# A minibinder for a TonB C-terminal domain-containing protein

The target is a TonB C-terminal domain-containing protein from Bacteroidota.

Target sequence: MKNITKTILMSLILFLSISANAQKTPYYNTQEQAIEAAYIAFDNEMNSGELKEWATSKGIKGSYTFDITIGGKKGEVYTVSTIERSEDGEIGHQNSLKNYVKLMRMPFKLPKDRSYKFRYEFKF

Starting binder sequence: EKKLKKIKKMLLKIEKMKKFLYKLLEKLKKEGNKEKYEDVKDFLSDMKKRLEKYPDNEEEQINIINDFKDHLKFYGKDIKGILKEVKEEVKKQ

This is the structural model for those sequences.
Amino acid sequence: MKNITKTILMSLILFLSISANAQKTPYYNTQEQAIEAAYIAFDNEMNSGELKEWATSKGIKGSYTFDITIGGKKGEVYTVSTIERSEDGEIGHQNSLKNYVKLMRMPFKLPKDRSYKFRYEFKF
Amino acid sequence: EKKLKKIKKMLLKIEKMKKFLYKLLEKLKKEGNKEKYEDVKDFLSDMKKRLEKYPDNEEEQINIINDFKDHLKFYGKDIKGILKEVKEEVKKQ
Repeated sequence: MKNITKTILMSLILFLSISANAQKTPYYNTQEQAIEAAYIAFDNEMNSGELKEWATSKGIKGSYTFDITIGGKKGEVYTVSTIERSEDGEIGHQNSLKNYVKLMRMPFKLPKDRSYKFRYEFKF
Repeated sequence: EKKLKKIKKMLLKIEKMKKFLYKLLEKLKKEGNKEKYEDVKDFLSDMKKRLEKYPDNEEEQINIINDFKDHLKFYGKDIKGILKEVKEEVKKQ
């Protein structure tokens, strides 16, 4: 009874917080805004997101640097280009990570007619 | 043997890709498309560094070829006409 009540209360608090903070997906139309938001999004994924969970499950080791191009209303990843892999990195892990990143969507919208390129280092 | 022949075929393909990229840079510079010029220049520079670091690595060569194809698809959204011109010119050589 007590644990069920706590669970219901925690769920309700989470639901109310989501509803109270429900807002349109952010839109960024300058290079500075887009790149800064992209770094924040990838840092979040590396610290506690689905990317980190996926990488842990695959046993990915090493560091991998890519050039990433993003754009569009859906926050698409247009290209992921390999720049460098650490000595303890593996090309198989690099390929898997590259494919994962290519399927990601940014949590923000970008102009349809522009793209933004940035370099990001994934450290595992 | 078989592995060496495969690597030589890929290096030839990569050399053709380099020629394509140099010609593309030339046309982008003449057209004044600074954004795409710098992007292609960076890609070419990074590709060269990867080839120097991993000269006989088949998987790395495959990755370079795939990266090139992805960039061509992306460029085709904006500069399709220039890409077609470069393809025609490189093919005649």

Every structure and every effect on binding described here is a computer prediction, plausible but never measured.

## Facing the target's strands

The first variant makes the replacement F74M in helix 3 of the binder, where the phenylalanine ring rests against the target's T69, Y78, T79 and S115. Predicted affinity falls. The variant has no reliably placed complex, so its contacts cannot be read, but a flexible methionine may fill this patch less well than the ring. The starting design remains the template, the sequence on which further replacements are made.

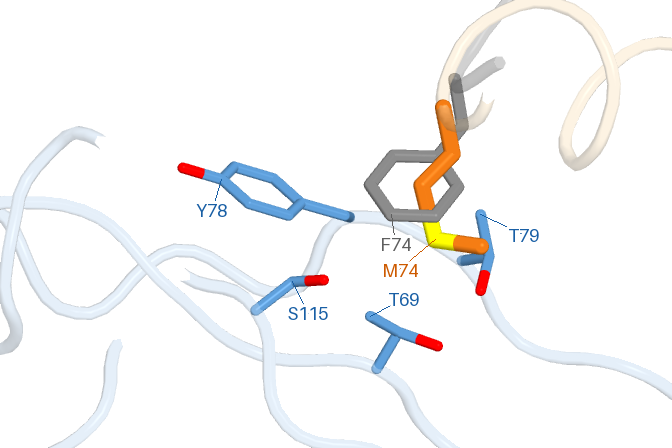
F74M beside the target's T69, Y78, T79 and S115, with the old side chain in gray, the new one in orange and target residues in blue. Each close-up shows one of several predicted models, with close polar atoms joined by dashes; the discussion ignores those that don't recur across predictions.

M47K changes a methionine in binder helix 2 that has no lasting contact with the target. This variant is predicted to bind much more tightly. K47 forms hydrogen bonds with the target's S81 and the backbone of T82. Nearby, the binder's R50 moves away from the target's T82 and K98 and pairs with E84, though it also approaches the like-charged R85. The gain probably arises because lysine combines the reach of methionine with a hydrogen bond donor that suits this polar strand. M47K is carried forward in the new template.

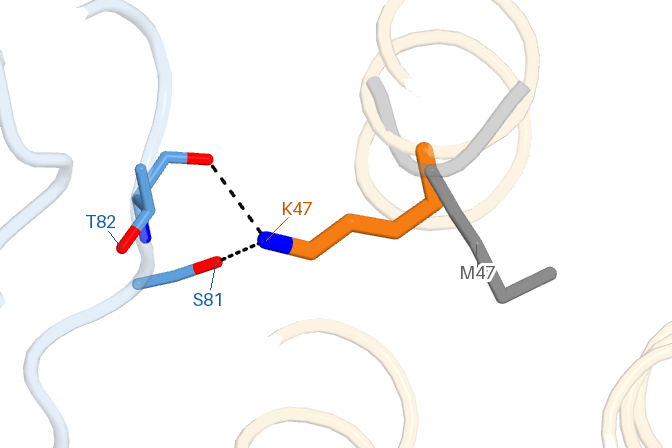
M47K with the target's S81 and T82.

In helix 3, the binder's H71 lies against the target's T79. Replacing it with glutamate, H71E, is predicted to impair binding. E71 only grazes the target's T79 and K117, and the salt bridges from binder D39 to target K117 and from binder R50 to target E84 disappear as R50 returns to T82. A flexible acid seems a poor substitute for the compact ring, and the template keeps H71.

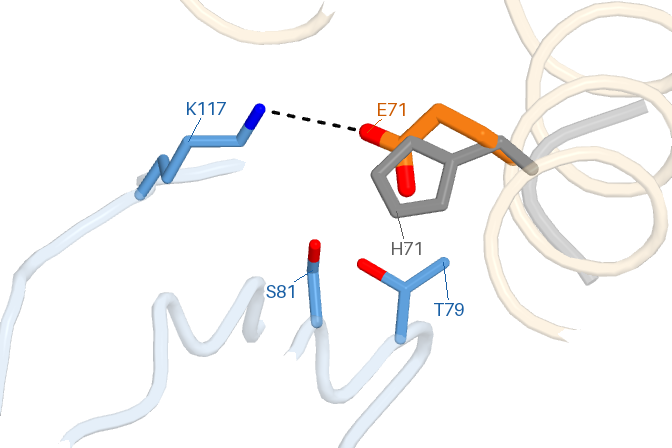
H71E with the target's T79, S81 and K117.

## Salt bridges and the patch around the target's Y78

The binder's K53, in helix 2, forms a salt bridge with the target's E84. With K53Q, predicted affinity decreases sharply, and no dependable binding arrangement emerges. Glutamine cannot supply the positive charge, but without a trustworthy structure the loss cannot be pinned on that salt bridge. The template is unchanged.

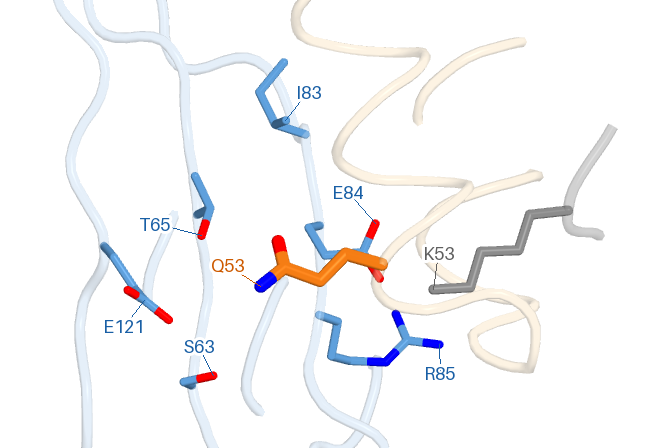
K53Q overlaid on the template's pose, near the target's I83, E84 and R85.

F74L puts leucine in place of the binder ring that covers the target's T69, Y78, T79 and S115. The variant is predicted to bind far more weakly. The binder shifts on the target, L74 finds no consistent partner, and the contacts of binder H71 with target T79 and binder R50 with target E84 are lost. In this template, the smaller side chain apparently fails to hold helix 3 in place, so F74 stays.

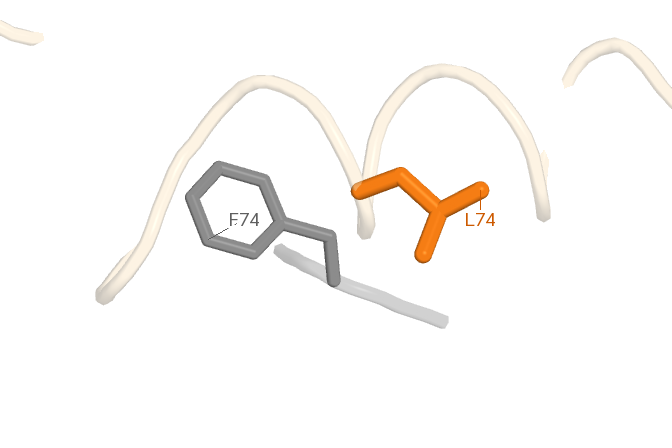
F74L, with the template binder overlaid on the variant's pose and no target residue near enough to draw.

One turn back along helix 3, the binder's D70 makes a salt bridge with K102 on a target helix. D70N is predicted to be very harmful, leaving the binder's position uncertain. Asparagine has nearly the size and shape of aspartate, which suggests that the negative charge matters here. The template retains D70.

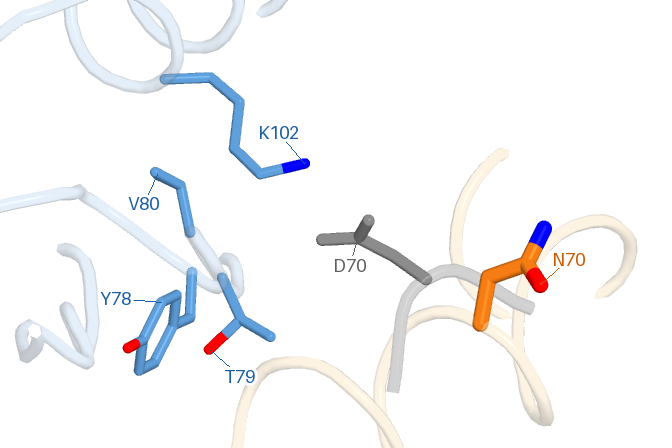
D70N overlaid on the template's pose, with the target's Y78, T79, V80 and K102.

The next variant, F74S, exchanges the binder's ring on the target's T69, Y78, T79 and S115 for a small hydroxyl side chain. Predicted affinity falls steeply, and the complex cannot be modelled with confidence. Serine presumably offers too little nonpolar surface to cover the patch. It is not adopted.

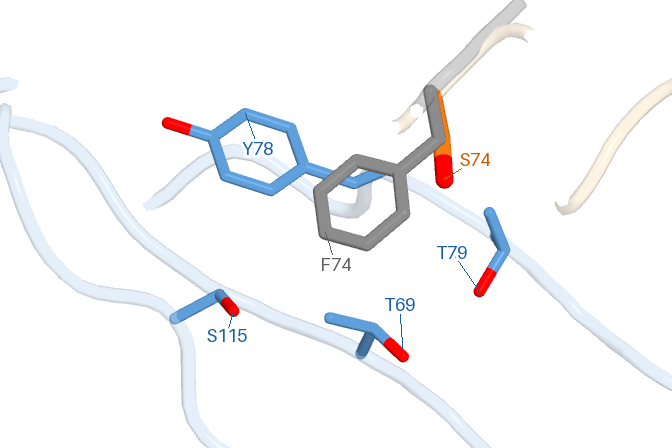
F74S overlaid on the template's pose, with the target's T69, Y78, T79 and S115.

The binder's D67, in helix 3, does three jobs: it sits against the target's S81, hydrogen bonds to the backbone of T82 and forms a salt bridge with K98. D67E keeps the charge and adds one methylene group. This replacement is predicted to impair binding severely, and it yields no convincing complex. A likely reason is that a longer side chain cannot meet the same partners at once, since backbone hydrogen bonds demand precise geometry. Aspartate remains.

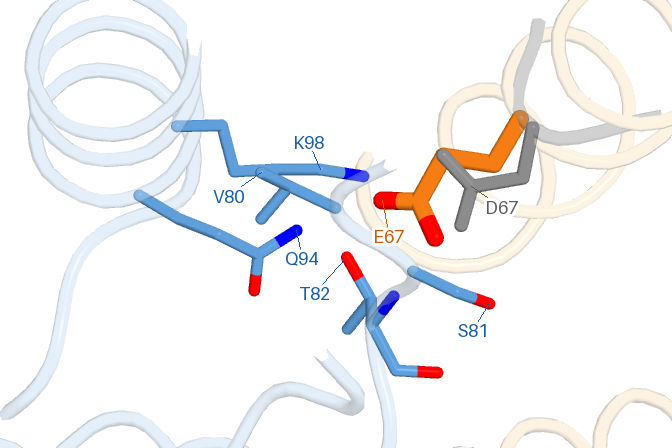
D67E overlaid on the template's pose, near the target's S81, T82 and K98.

D70N and F74T together alter the binder's salt bridge to the target's K102 and its packing on T69, Y78, T79 and S115. Predicted affinity decreases greatly, with no settled placement of the binder. D70N alone already causes a large predicted loss, so this variant says little about threonine at position 74. Neither replacement is kept.

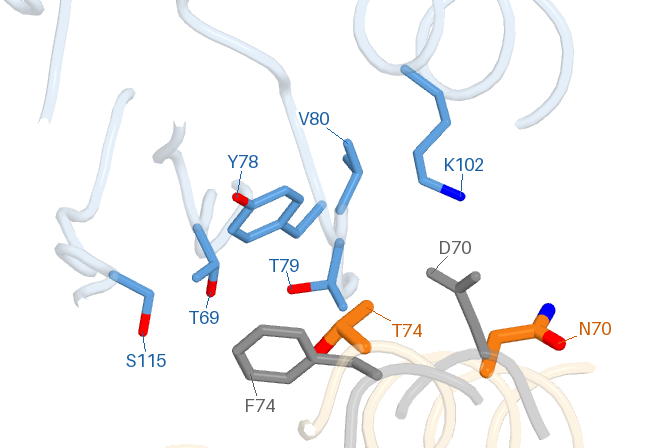
D70N and F74T overlaid on the template's pose, with the target's T69, Y78, T79, K102 and S115.

## Along binder helices 2 and 3

In the template, D42 of helix 2 only brushes the target's K117. D42L is predicted to be harmless, though it brings no clear gain. L42 makes no persistent contact, and the binder's R50 loses its salt bridge with the target's E84. Both that bridge and the glancing contact of D42 therefore appear to contribute little. The template stays as it is.

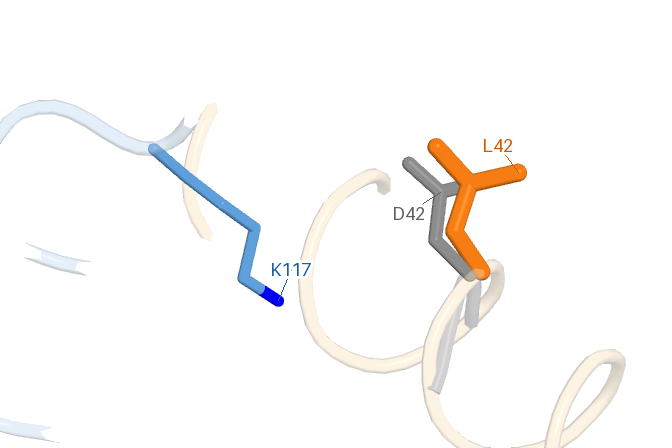
D42L with the target's K117.

H71Y offers a larger ring where the binder's histidine meets the target's T79. The variant is predicted to bind more weakly. Y71 does not stay in contact with the target, so being aromatic is evidently not enough. As with glutamate, the likely cost is the lost fit against T79, and H71 is retained.

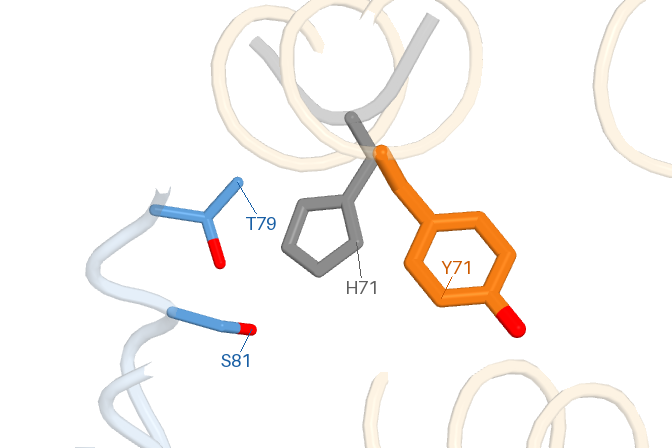
H71Y with the target's T79 and S81.

Another variant combines E35D and K47M in helix 2. The binder's E35 has no regular partner in the template, whereas K47 hydrogen bonds to the target's S81 and the backbone of T82. Predicted affinity falls a long way. Neither new residue engages the target, the binder's N63 loses a hydrogen bond to the target's T82, and binder R50 swings from the target's E84 and R85 back to T82. Because M47K alone gave a large predicted gain, its reversal is the probable cause, although E35D is not tested separately. Both are set aside.

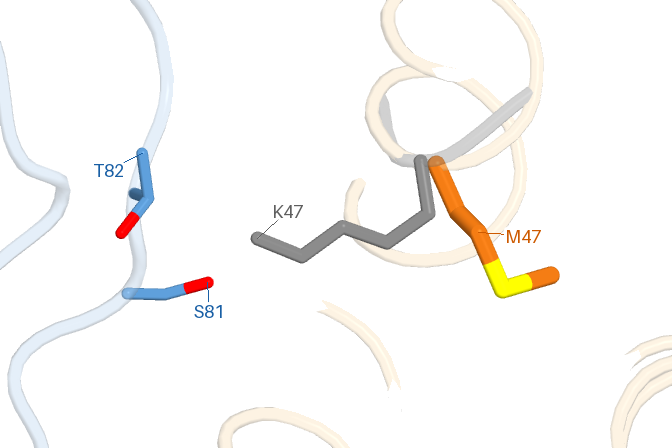
K47M with the target's S81 and T82.

D70E lengthens the binder acid that pairs with the target's K102. The result is a large decrease in predicted affinity and a complex too uncertain to interpret. Taken with D70N, this suggests that the position needs both the charge and the short reach of aspartate, which the template keeps.

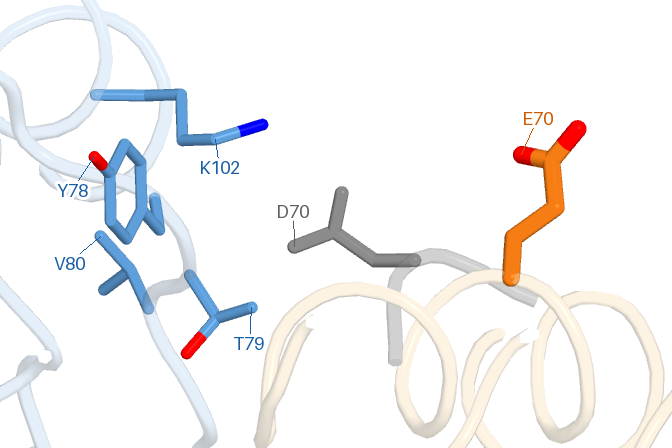
D70E overlaid on the template's pose, with the target's Y78, T79, V80 and K102.

K53V replaces the binder lysine that pairs with the target's E84 by a short, nonpolar side chain. Predicted affinity is essentially unchanged. V53 has no stable contact, and the binder's R50 also lets go of E84. Salt bridges to this target glutamate thus seem dispensable, and lost charge cannot by itself account for the K53Q result, which the contacts leave unexplained. With nothing gained, K53 remains.

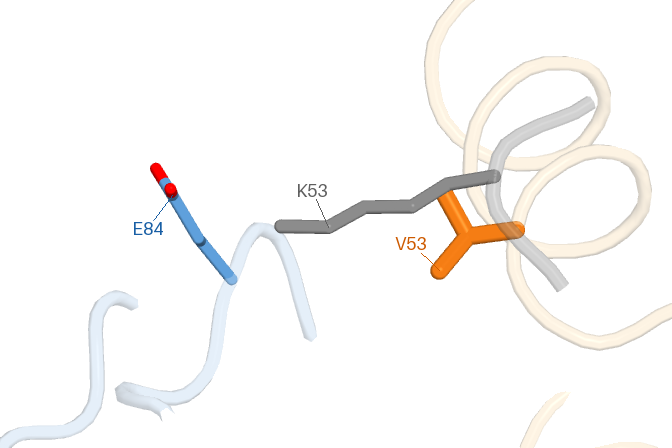
K53V with the target's E84.

## Around the target's K98 and K102

D67M and D70E change two acids of binder helix 3, the first engaging the target's S81, T82 and K98, the second its K102. This variant is predicted to bind much more weakly and has no credible docked structure. Methionine cannot form the salt bridge of D67, but D70E alone is enough for a large predicted loss, so their shares cannot be separated. The template keeps both aspartates.

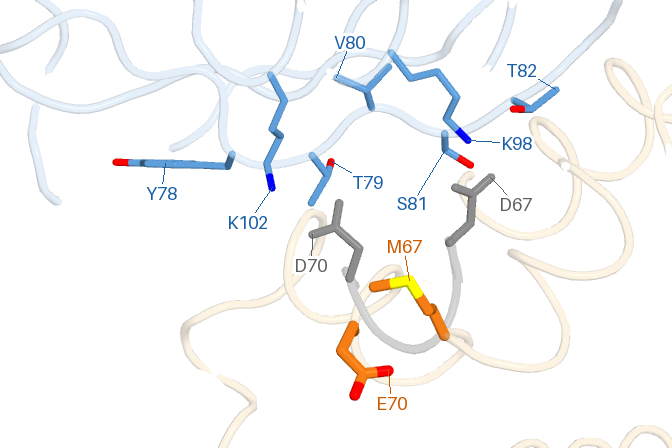
D67M and D70E overlaid on the template's pose, with the target's S81, T82, K98 and K102.

Y37R and N63D come as a pair. The binder's Y37, in helix 2, has no sustained target contact, while N63, in helix 3, hydrogen bonds to the target's T82. Predicted affinity decreases. R37 is likewise unengaged, and D63 keeps the hydrogen bond and adds a salt bridge to the target's K98. The binder's R50 trades the target's E84 for packing on T82. These contacts do not explain the decline, which cannot be assigned to either replacement. The template is unchanged.

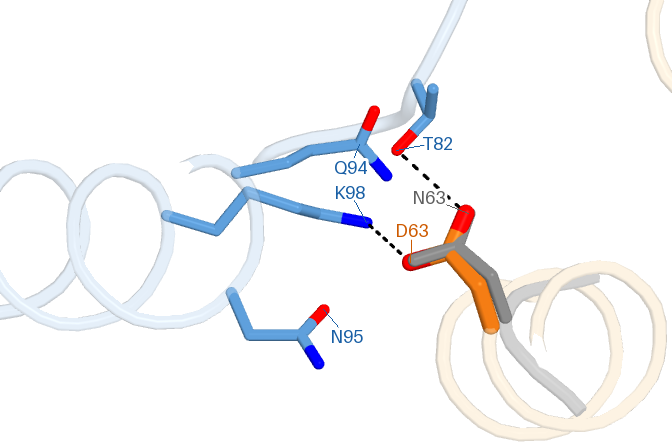
N63D with the target's T82, Q94, N95 and K98.

With D70Q, the binder's partner for the target's K102 becomes a longer, neutral amide. The replacement is predicted to be strongly harmful, and the binder finds no well-defined position. Glutamine has neither the charge nor the length of aspartate, consistent with the other variants here. D70 stays.

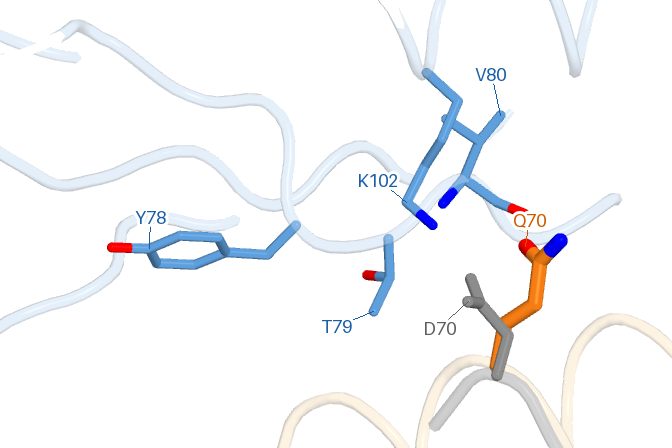
D70Q overlaid on the template's pose, with the target's Y78, T79, V80 and K102.

K53R and D70N alter the binder's salt bridges with the target's E84 and K102, respectively. Predicted affinity falls sharply, and the modelled complex is unreliable. D70N does as much alone, so arginine at position 53 cannot be judged. Neither enters the template.

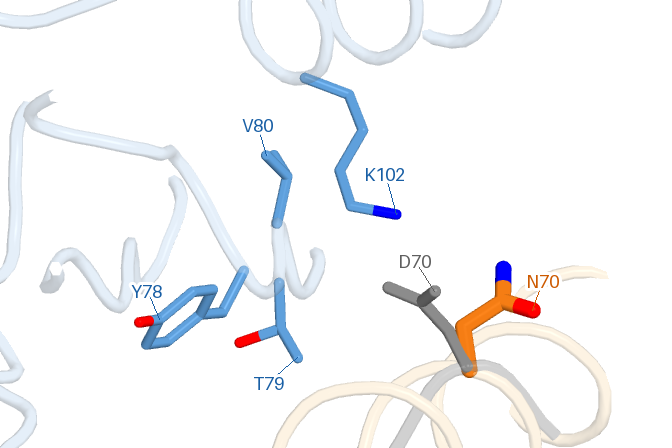
D70N overlaid on the template's pose, with the target's Y78, T79, V80 and K102.

N63D and F74L change two separated sites on binder helix 3: the hydrogen bond to the target's T82, and the ring on T69, Y78, T79 and S115. Predicted affinity rises. D63 holds T82 and adds a salt bridge to the target's K98, while L74 nestles against T69, Y78 and T79. The binder's D78 gains a hydrogen bond to the target's S115, and binder R50 and K53 both release the target's E84. F74L alone was predicted to be very harmful, and N63D with Y37R was also predicted to be harmful, so the benefit belongs to this combination. Perhaps the added salt bridge steadies helix 3 enough for leucine to seat. Both replacements are carried forward.

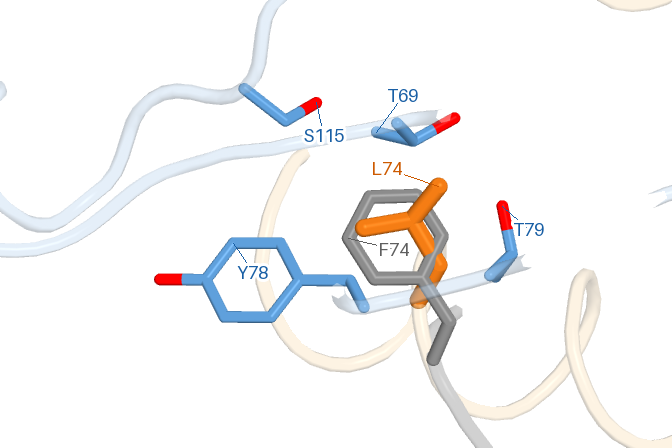
F74L with the target's T69, Y78, T79 and S115.

## The resulting interface

The best design overall carries M47K, N63D and F74L. Its interface is modelled with confidence, and it is predicted to bind much more tightly than the starting design.

Final binder sequence: EKKLKKIKKMLLKIEKMKKFLYKLLEKLKKEGNKEKYEDVKDFLSDKKKRLEKYPDNEEEQIDIINDFKDHLKLYGKDIKGILKEVKEEVKKQ

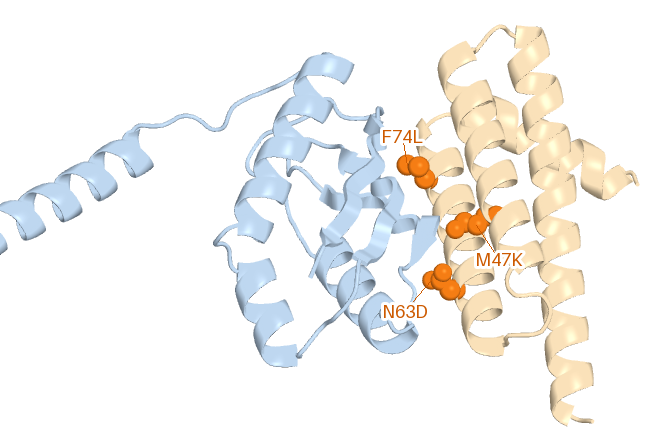
The whole final complex, with the target in pale blue, the binder in pale orange and the side chains that differ from the start as orange spheres.

## What the predictions favor against this target

The predictions favor a largely polar interface built around the target's T79, S81 and T82 and its helical lysines K98 and K102. Binder position 47 does much better with lysine than methionine, presumably by donating hydrogen bonds to the target's S81 and T82 backbone. Positions 67 and 70 call for aspartate, facing the target's K98 and K102. Glutamate at either site, or a neutral amide at 70, is best avoided.

At binder position 71, histidine against the target's T79 is preferred to glutamate or tyrosine. Position 74 favors a sizable hydrophobic side chain on the target's T69, Y78 and T79. Phenylalanine serves with N63, but leucine is favored only together with D63, which adds another acid at the target's K98. Methionine and serine at 74 both lower predicted affinity in the templates tested.

Binder positions 42 and 53 can give up their charges, to leucine and valine respectively, with little predicted effect, although glutamine at 53 is disfavored. The final model also pairs binder E35, D39, D46 and E60 with the target's R114, K117, R119 and R85, but no variant tests these salt bridges in isolation. The clearest guidance from the predictions is to keep the short acids opposite the target's lysines, supply a long hydrogen bond donor to its S81 and T82, and choose positions 63 and 74 together.